User: The target is a stress-response A/B barrel domain-containing protein from Alphaproteobacteria.

Target sequence: MHRHTVLFNLKEDANETQVIERLRELAALPTVVAMVLEENIVPISDNSPYKWCLIGDFNDTDAREAYEKHETHVDIIRTTFLPNISGFIMSDINF

Starting nanobody, numbered sequentially along the chain: QVQLQESGGGLVQAGGSLRLSCAASGISLKNNVLAWYRQTPGKQRERIAIIMRFDIDNYVDSVKGRFTISRDDAKNTMYLQMNSLIPEDTAVYYCNLMSFPGGGERSFWGRGTQVTVSS

The predicted pose of the binder on its target:
């Protein structure tokens, strides 16, 4: 099992509802076993500086790479994620 | 020790082209997030181009269609191809690498290279 985690913030001028709606489409992509995209319930602080959390589970690292290469994922990242984020962090683990 | 070193800056006429290079040592560019920033005196650094795994890239509107970020993981070097340069592109250009070891963010910067576009 591979877990891909992305914590991120959006720019102040981003249309948050539209961005989040577009990102939720990632859950329907092939190879995704499960995906969660939710707002962090902890107030923003030095120890928890990111508002949004996206977690995707895949059968293995190859499945996560196939998801990343999928043309719909590429389009969403290029046109929606990268233009609208102010910062992000990511983690990939196998379990 | 991680080091990023920019090269390829200089003086160029408006309408001209430059290619900036950023060689990395002590860290691999592979699987990391790479960007170019620029800064004019008295302003904050502006991210103008970013590239992720599988060459997923994005540009600010002021450089879109004129600048191209790229990387060569085998040479451990990233590039910024700058075409159709205008005087407003005059700035110090910085390469940036963002790495996420163990879920934490590590951000590394080059020392910068001056680009000056004359009219």
């Amino acid at each position: 099992m591979h877990r891909h985690t992305v914590l991120f913030n959006l720019k102040e001028d981003a249309n948050e509802t539209q961005v989040i709606e577009r990102l939720r489409e990632l859950a329907a992509l092939p190879t995704v076993v499960a995906m969660v995209l939710e707002e962090n319930i902890v107030p923003i602080s030095d120890n928890s500086p990111y508002k949004w959390c996206l977690i995707g589970d895949f059968n293995d690292t190859d499945a996560r790479e196939a998801y990343e290469k999928h043309e719909t994922h590429v389009d969403i990242i290029r046109t929606t994620f990268l233009p609208n984020i102010s910062g992000f962090i990511m983690s990939d683990i196998n379990f | 020790q991680v080091q990023l070193q920019e090269s390829g800056g200089g003086l160029v006429q408006a309408g001209g082209s430059l290619r900036l290079s950023c060689a990395a040592s002590g860290i691999s560019l592979k699987n990391n997030v790479l960007a170019w920033y620029r800064q004019t005196p008295g302003k904050q650094r502006e991210r103008i181009a970013i590239i992720m795994r599988f060459d997923i890239d994005n540009y600010v509107d002021s450089v879109k269609g004129r600048f191209t970020i790229s990387r060569d993981d085998a040479k451990n070097t990233m590039y910024l191809q700058m075409n159709s340069l205008i005087p407003e592109d005059t700035a110090v250009y910085y390469c940036n690498l963002m790495s996420f070891p163990g879920g934490g963010e590590r951000s590394f910067w080059g020392r910068g290279t001056q680009v000056t576009v004359s009219s």

Reply: Everything said here about binding comes from computed structures and outcomes, with nothing measured.

User: The first variant of the binder is I56L/G104L. I56 in CDR2 rests against target V74, I77 and R78, while G104 in CDR3 has no lasting contact. How does it fare?

Reply: It scores below the starting sequence, which remains the parent. L56 keeps target V74 and I77 but loses R78, and L104 makes no stable contact. Isoleucine's shape may suit this helix better, though either substitution could be responsible.

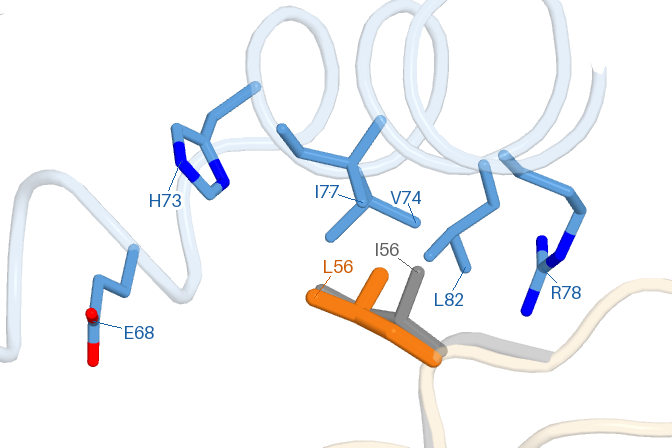
I56L beside target V74, I77 and R78, with the old side chain gray, the new one orange and target residues blue. Each close-up shows one of several predicted models, with close polar atoms joined by dashes; only those that persist from model to model count as bonds in the text.

User: What about M52L/D55E in CDR2? M52 touches target L82 and F88, and the D55 backbone hydrogen-bonds to target R78.

Reply: The pair is computed to be favorable and joins the parent sequence. L52 touches only target L82, E55 keeps the backbone bond, and binder I56 loses target R78. These contacts don't explain the gain.

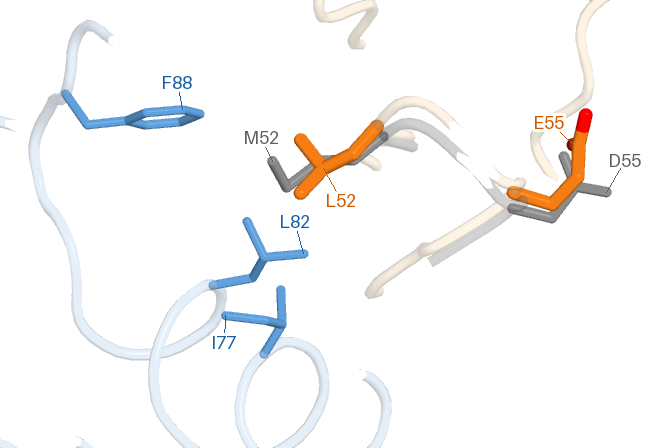
M52L/D55E near target I77, L82 and F88.

User: Next is L52I/F54I. L52 meets target L82, and F54, also in CDR2, lies along target E65, E68 and K69.

Reply: This scores far below the parent sequence. I52 still meets target L82, but I54 reaches only E68. Binder E55 loses its backbone bond, and binder R47 sits near the like-charged target K11. A short, branched side chain probably covers less of the helix than a ring does.

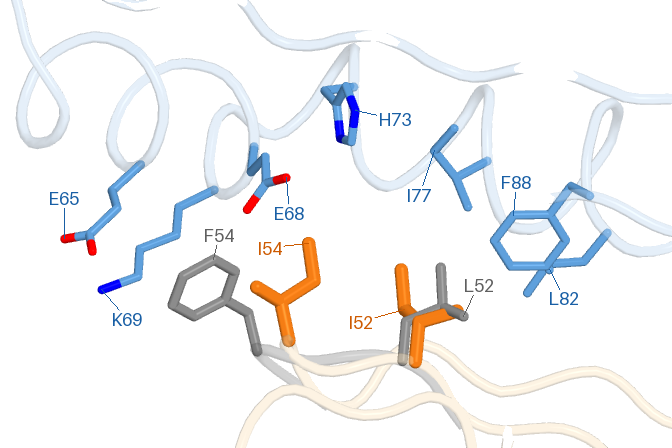
L52I/F54I with target E65, E68, K69 and L82.

User: And M98Q/G104R? Neither CDR3 residue has a stable contact with the target.

Reply: It scores about level with the parent sequence and is not kept. Q98 and R104 also form no lasting contacts, which fits the lack of change.

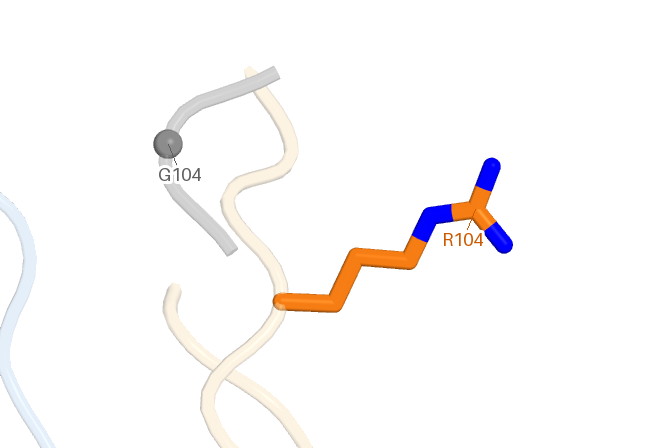
G104R, with the old binder overlaid on the new pose and no target residue close enough to draw.

User: How about N58Y/G104A? N58 in CDR2 hydrogen-bonds to the backbone of target R78 and touches target L82 and P83. G104 has no steady partner.

Reply: The variant scores above the parent sequence, and both substitutions carry forward. Y58 gives up the hydrogen bond but keeps target L82 and P83, while A104 makes no stable contact. A flat ring plausibly covers this nonpolar loop patch better.

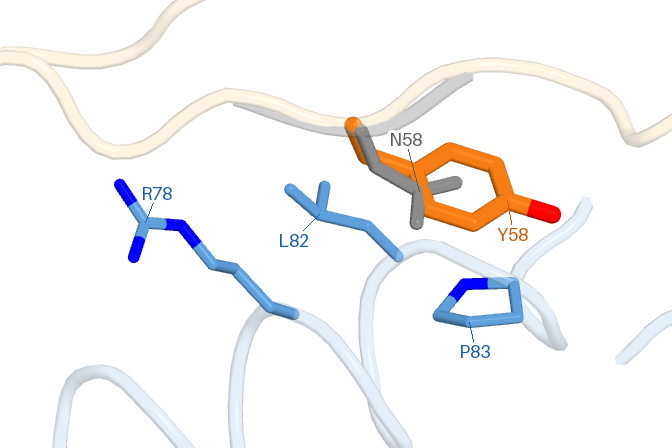
N58Y near target R78, L82 and P83.

User: What does M98E/E105K do in CDR3? M98 has no consistent contact, and E105 leans on target I89.

Reply: It is computed to be favorable and becomes the parent sequence. K105 still leans on target I89, and E98 finds no steady partner. No new salt bridge appears, so the contacts leave the gain unexplained.

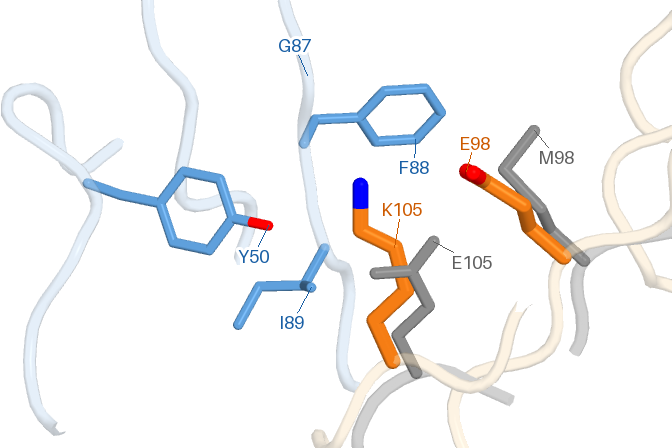
M98E/E105K near target Y50, F88 and I89.

User: Now V33D/I50V. V33 in CDR1 sits against target F88, and I50 in CDR2 against target L82.

Reply: The result is strongly unfavorable. The complex has no reliable predicted arrangement, so the new contacts are unknown. Burying a charge against target F88 would likely be costly, and the smaller V50 may add to the loss.

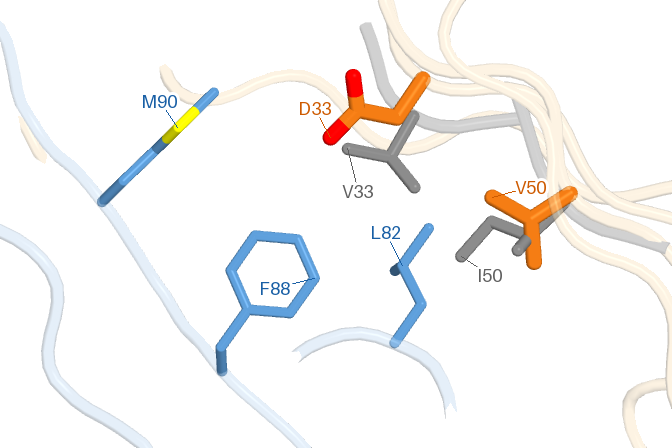
V33D/I50V with target L82, F88 and M90.

User: What of L52M/Y58M? L52 contacts target L82, and Y58 covers target L82 and P83.

Reply: It scores well below the parent sequence. M52 regains target F88 and M58 touches the same two residues as tyrosine, so no lost partner explains the drop. Flexible methionines may fit less snugly.

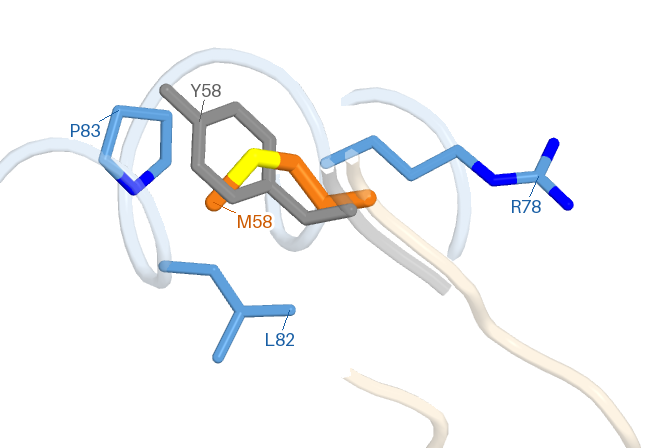
Y58M beside target R78, L82 and P83.

User: Consider D57I/F100V. D57 in CDR2 makes a salt bridge and a backbone hydrogen bond with target R78. F100 in CDR3 spans target F88, I89 and M90.

Reply: This is computed to be very unfavorable. I57 only grazes target R78, V100 keeps just I89, and binder R53 loses target M90. Removing a charge pair and shrinking the cover on the target strand could both contribute.

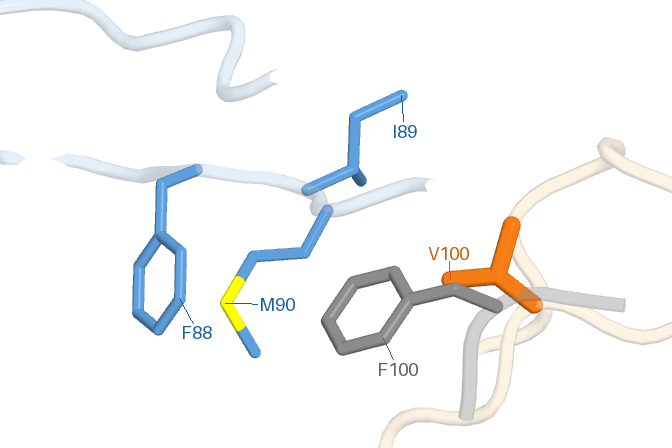
F100V with target F88, I89 and M90.

User: And F100L/G103R? F100 lies across that same strand, and G103 in CDR3 brushes target I89, M90 and S91.

Reply: The variant falls far below the parent sequence. Neither new residue holds a stable contact. Binder P101 now meets target I89, M90 and S91, and binder R53 loses M90. The loop seems to settle differently without the ring, the glycine or both.

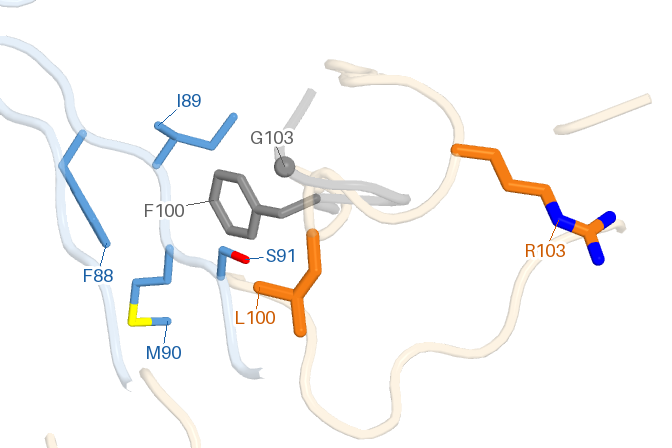
F100L/G103R near target F88, I89, M90 and S91.

User: How does L52I/G103E do? L52 rests on target L82, and G103 lightly touches target I89, M90 and S91.

Reply: It scores below the parent sequence. I52 only skims target I77, L82 and F88, and E103 just brushes I89. Branching near the backbone may fit poorly at 52, or the CDR3 loop may need glycine's flexibility.

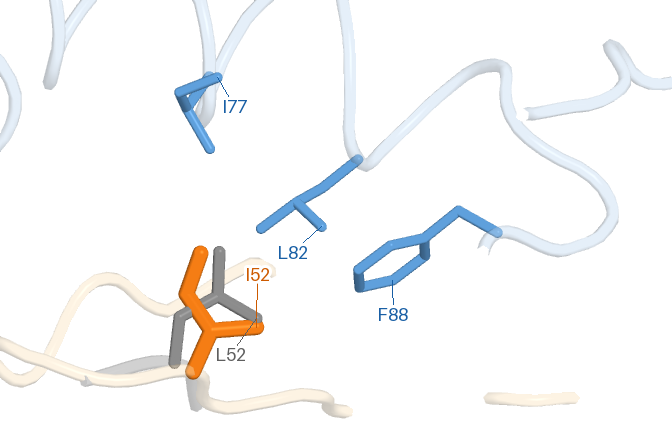
L52I with target I77, L82 and F88.

User: What about I50V/E55L? I50 touches target L82, and in this parent E55 only grazes target R78.

Reply: The pair is computed to be unfavorable. V50 and L55 keep those same contacts, so the cause is unclear. Valine may fill less space, or losing an acid near the arginine may matter.

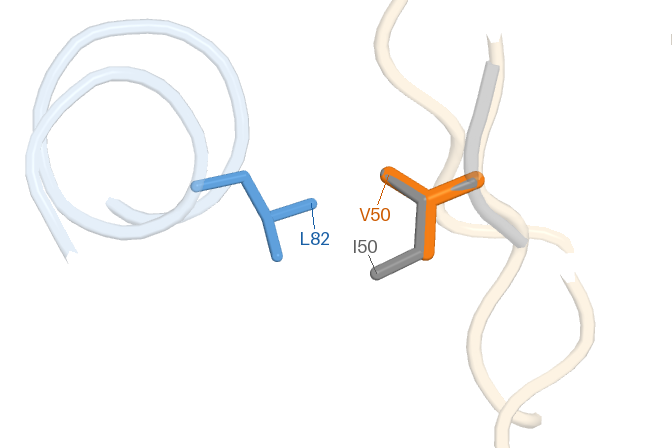
I50V beside target L82.

User: Take N31Y/I50V. N31 in CDR1 has slight contact with target M90, and I50 sits on target L82.

Reply: It scores far below the parent sequence. Y31 still only brushes target M90, and V50 still meets L82, which leaves the large drop unexplained. All three variants containing I50V lose, hinting that its missing methyl group matters, but none isolates it.

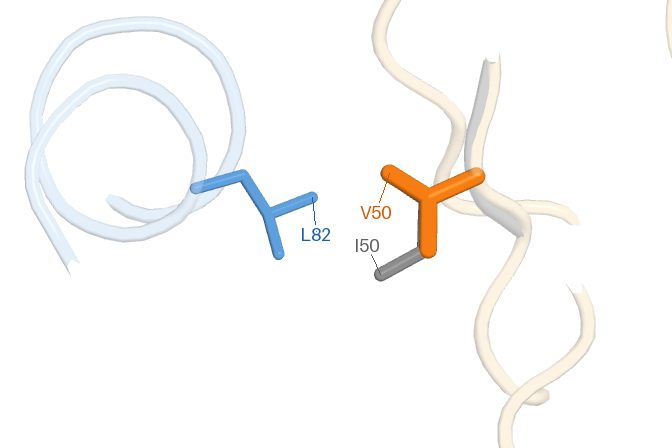
I50V next to target L82.

User: Next comes R53H/Y58W. R53 in CDR2 forms salt bridges with target E68 and D92, touches target M90 and lies near the positive target R64. Y58 covers target L82 and P83.

Reply: The computed effect is strongly unfavorable. H53 keeps only target M90, while W58 retains L82 and P83. Histidine is shorter and mostly neutral, so the lost salt bridges are the likely cost, though tryptophan's bulk may contribute.

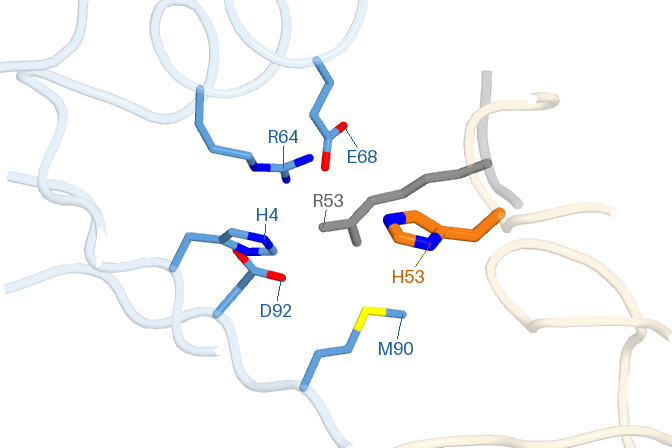
R53H with target R64, E68, M90 and D92.

User: And F54H/D57Q? F54 lies along target E65, E68 and K69, and D57 has its salt bridge and backbone bond to target R78.

Reply: This one scores below the parent sequence. H54 keeps all three partners and adds a hydrogen bond to target E68, but neutral Q57 hardly reaches R78. The new bond probably fails to make up for the lost charge pair.

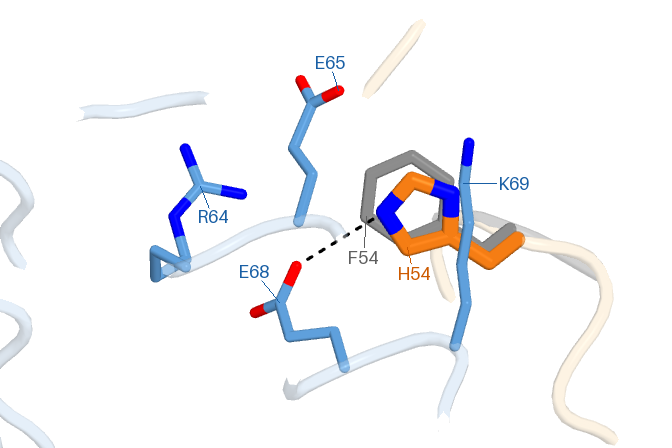
F54H with target E65, E68 and K69.

User: What happens with L29F/R106D? Neither L29 in CDR1 nor R106 in CDR3 has a lasting target contact.

Reply: It scores above the parent sequence and replaces it. F29 and D106 make no stable contacts either, so any benefit is presumably indirect, perhaps through loop shape or overall charge.

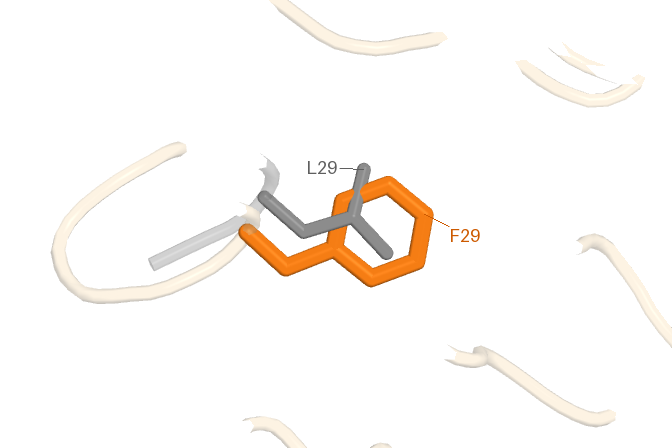
L29F, with no target residue close enough to draw.

User: How about Y58L/F100I? Y58 rests on target L82 and P83, and F100 on target F88, I89 and M90.

Reply: The variant is computed to be highly unfavorable. L58 keeps both partners, but I100 has no steady hold on the strand. Like valine and leucine, isoleucine seems unable to replace the broad ring at 100, though Y58L may share the cost.

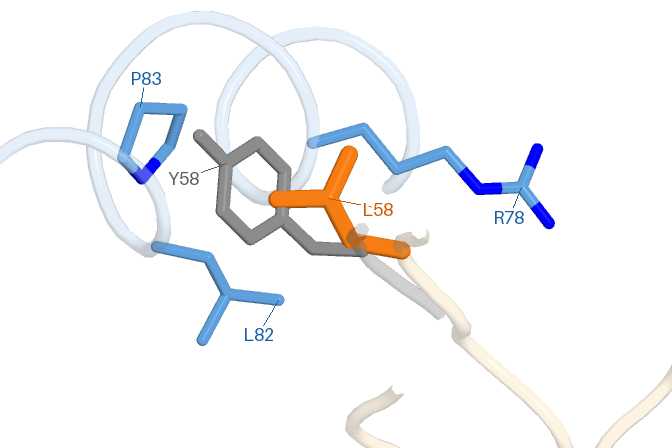
Y58L near target R78, L82 and P83.

User: And V33I/Y58N? V33 touches target F88, and Y58 touches target L82 and P83.

Reply: It scores far below the parent sequence. N58 keeps those partners and regains the bond to the target R78 backbone. I33 still touches target F88, but binder F100 no longer does. The larger isoleucine may crowd F100, and the restored bond may be worth less than tyrosine's ring.

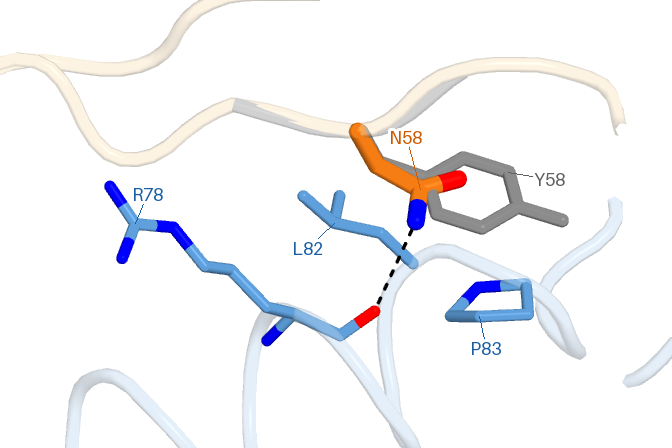
Y58N beside target R78, L82 and P83.

User: Which design is best overall?

Reply: It carries L29F/M52L/D55E/N58Y/M98E/G104A/E105K/R106D, scores far above the start and has a confidently predicted interface.

Final sequence: QVQLQESGGGLVQAGGSLRLSCAASGISFKNNVLAWYRQTPGKQRERIAIILRFEIDYYVDSVKGRFTISRDDAKNTMYLQMNSLIPEDTAVYYCNLESFPGGAKDSFWGRGTQVTVSS

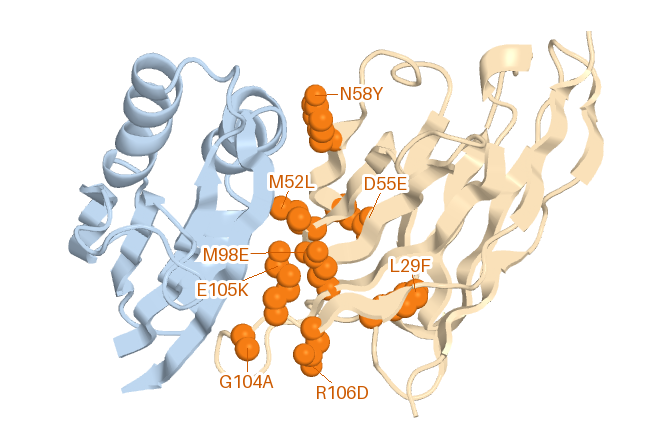
The whole final complex, with the target pale blue, the binder pale orange and side chains that differ from the start as orange spheres.

User: What does this target want from a binder?

Reply: Substitutions come in pairs, so preferences at single positions are inferences. The predictions favor close nonpolar packing around target L82 and P83, supplied by binder I50, L52 and Y58. On the target strand from F88 to M90, they favor the ring of binder F100, with small V33 against F88 and K105 against I89. Along the target helices, they favor a ring at binder 54 and isoleucine at 56, against target V74 and I77.

They also favor two charged anchors: binder R53 for target E68 and D92, and binder D57 for target R78.

The predictions argue against neutralizing either anchor, putting an aliphatic residue at binder 100, shrinking I50, adding charge or bulk at 33, or replacing Y58 or G103. Binder positions 29, 98, 104 and 106 have no steady target contact and appear to leave more room for change.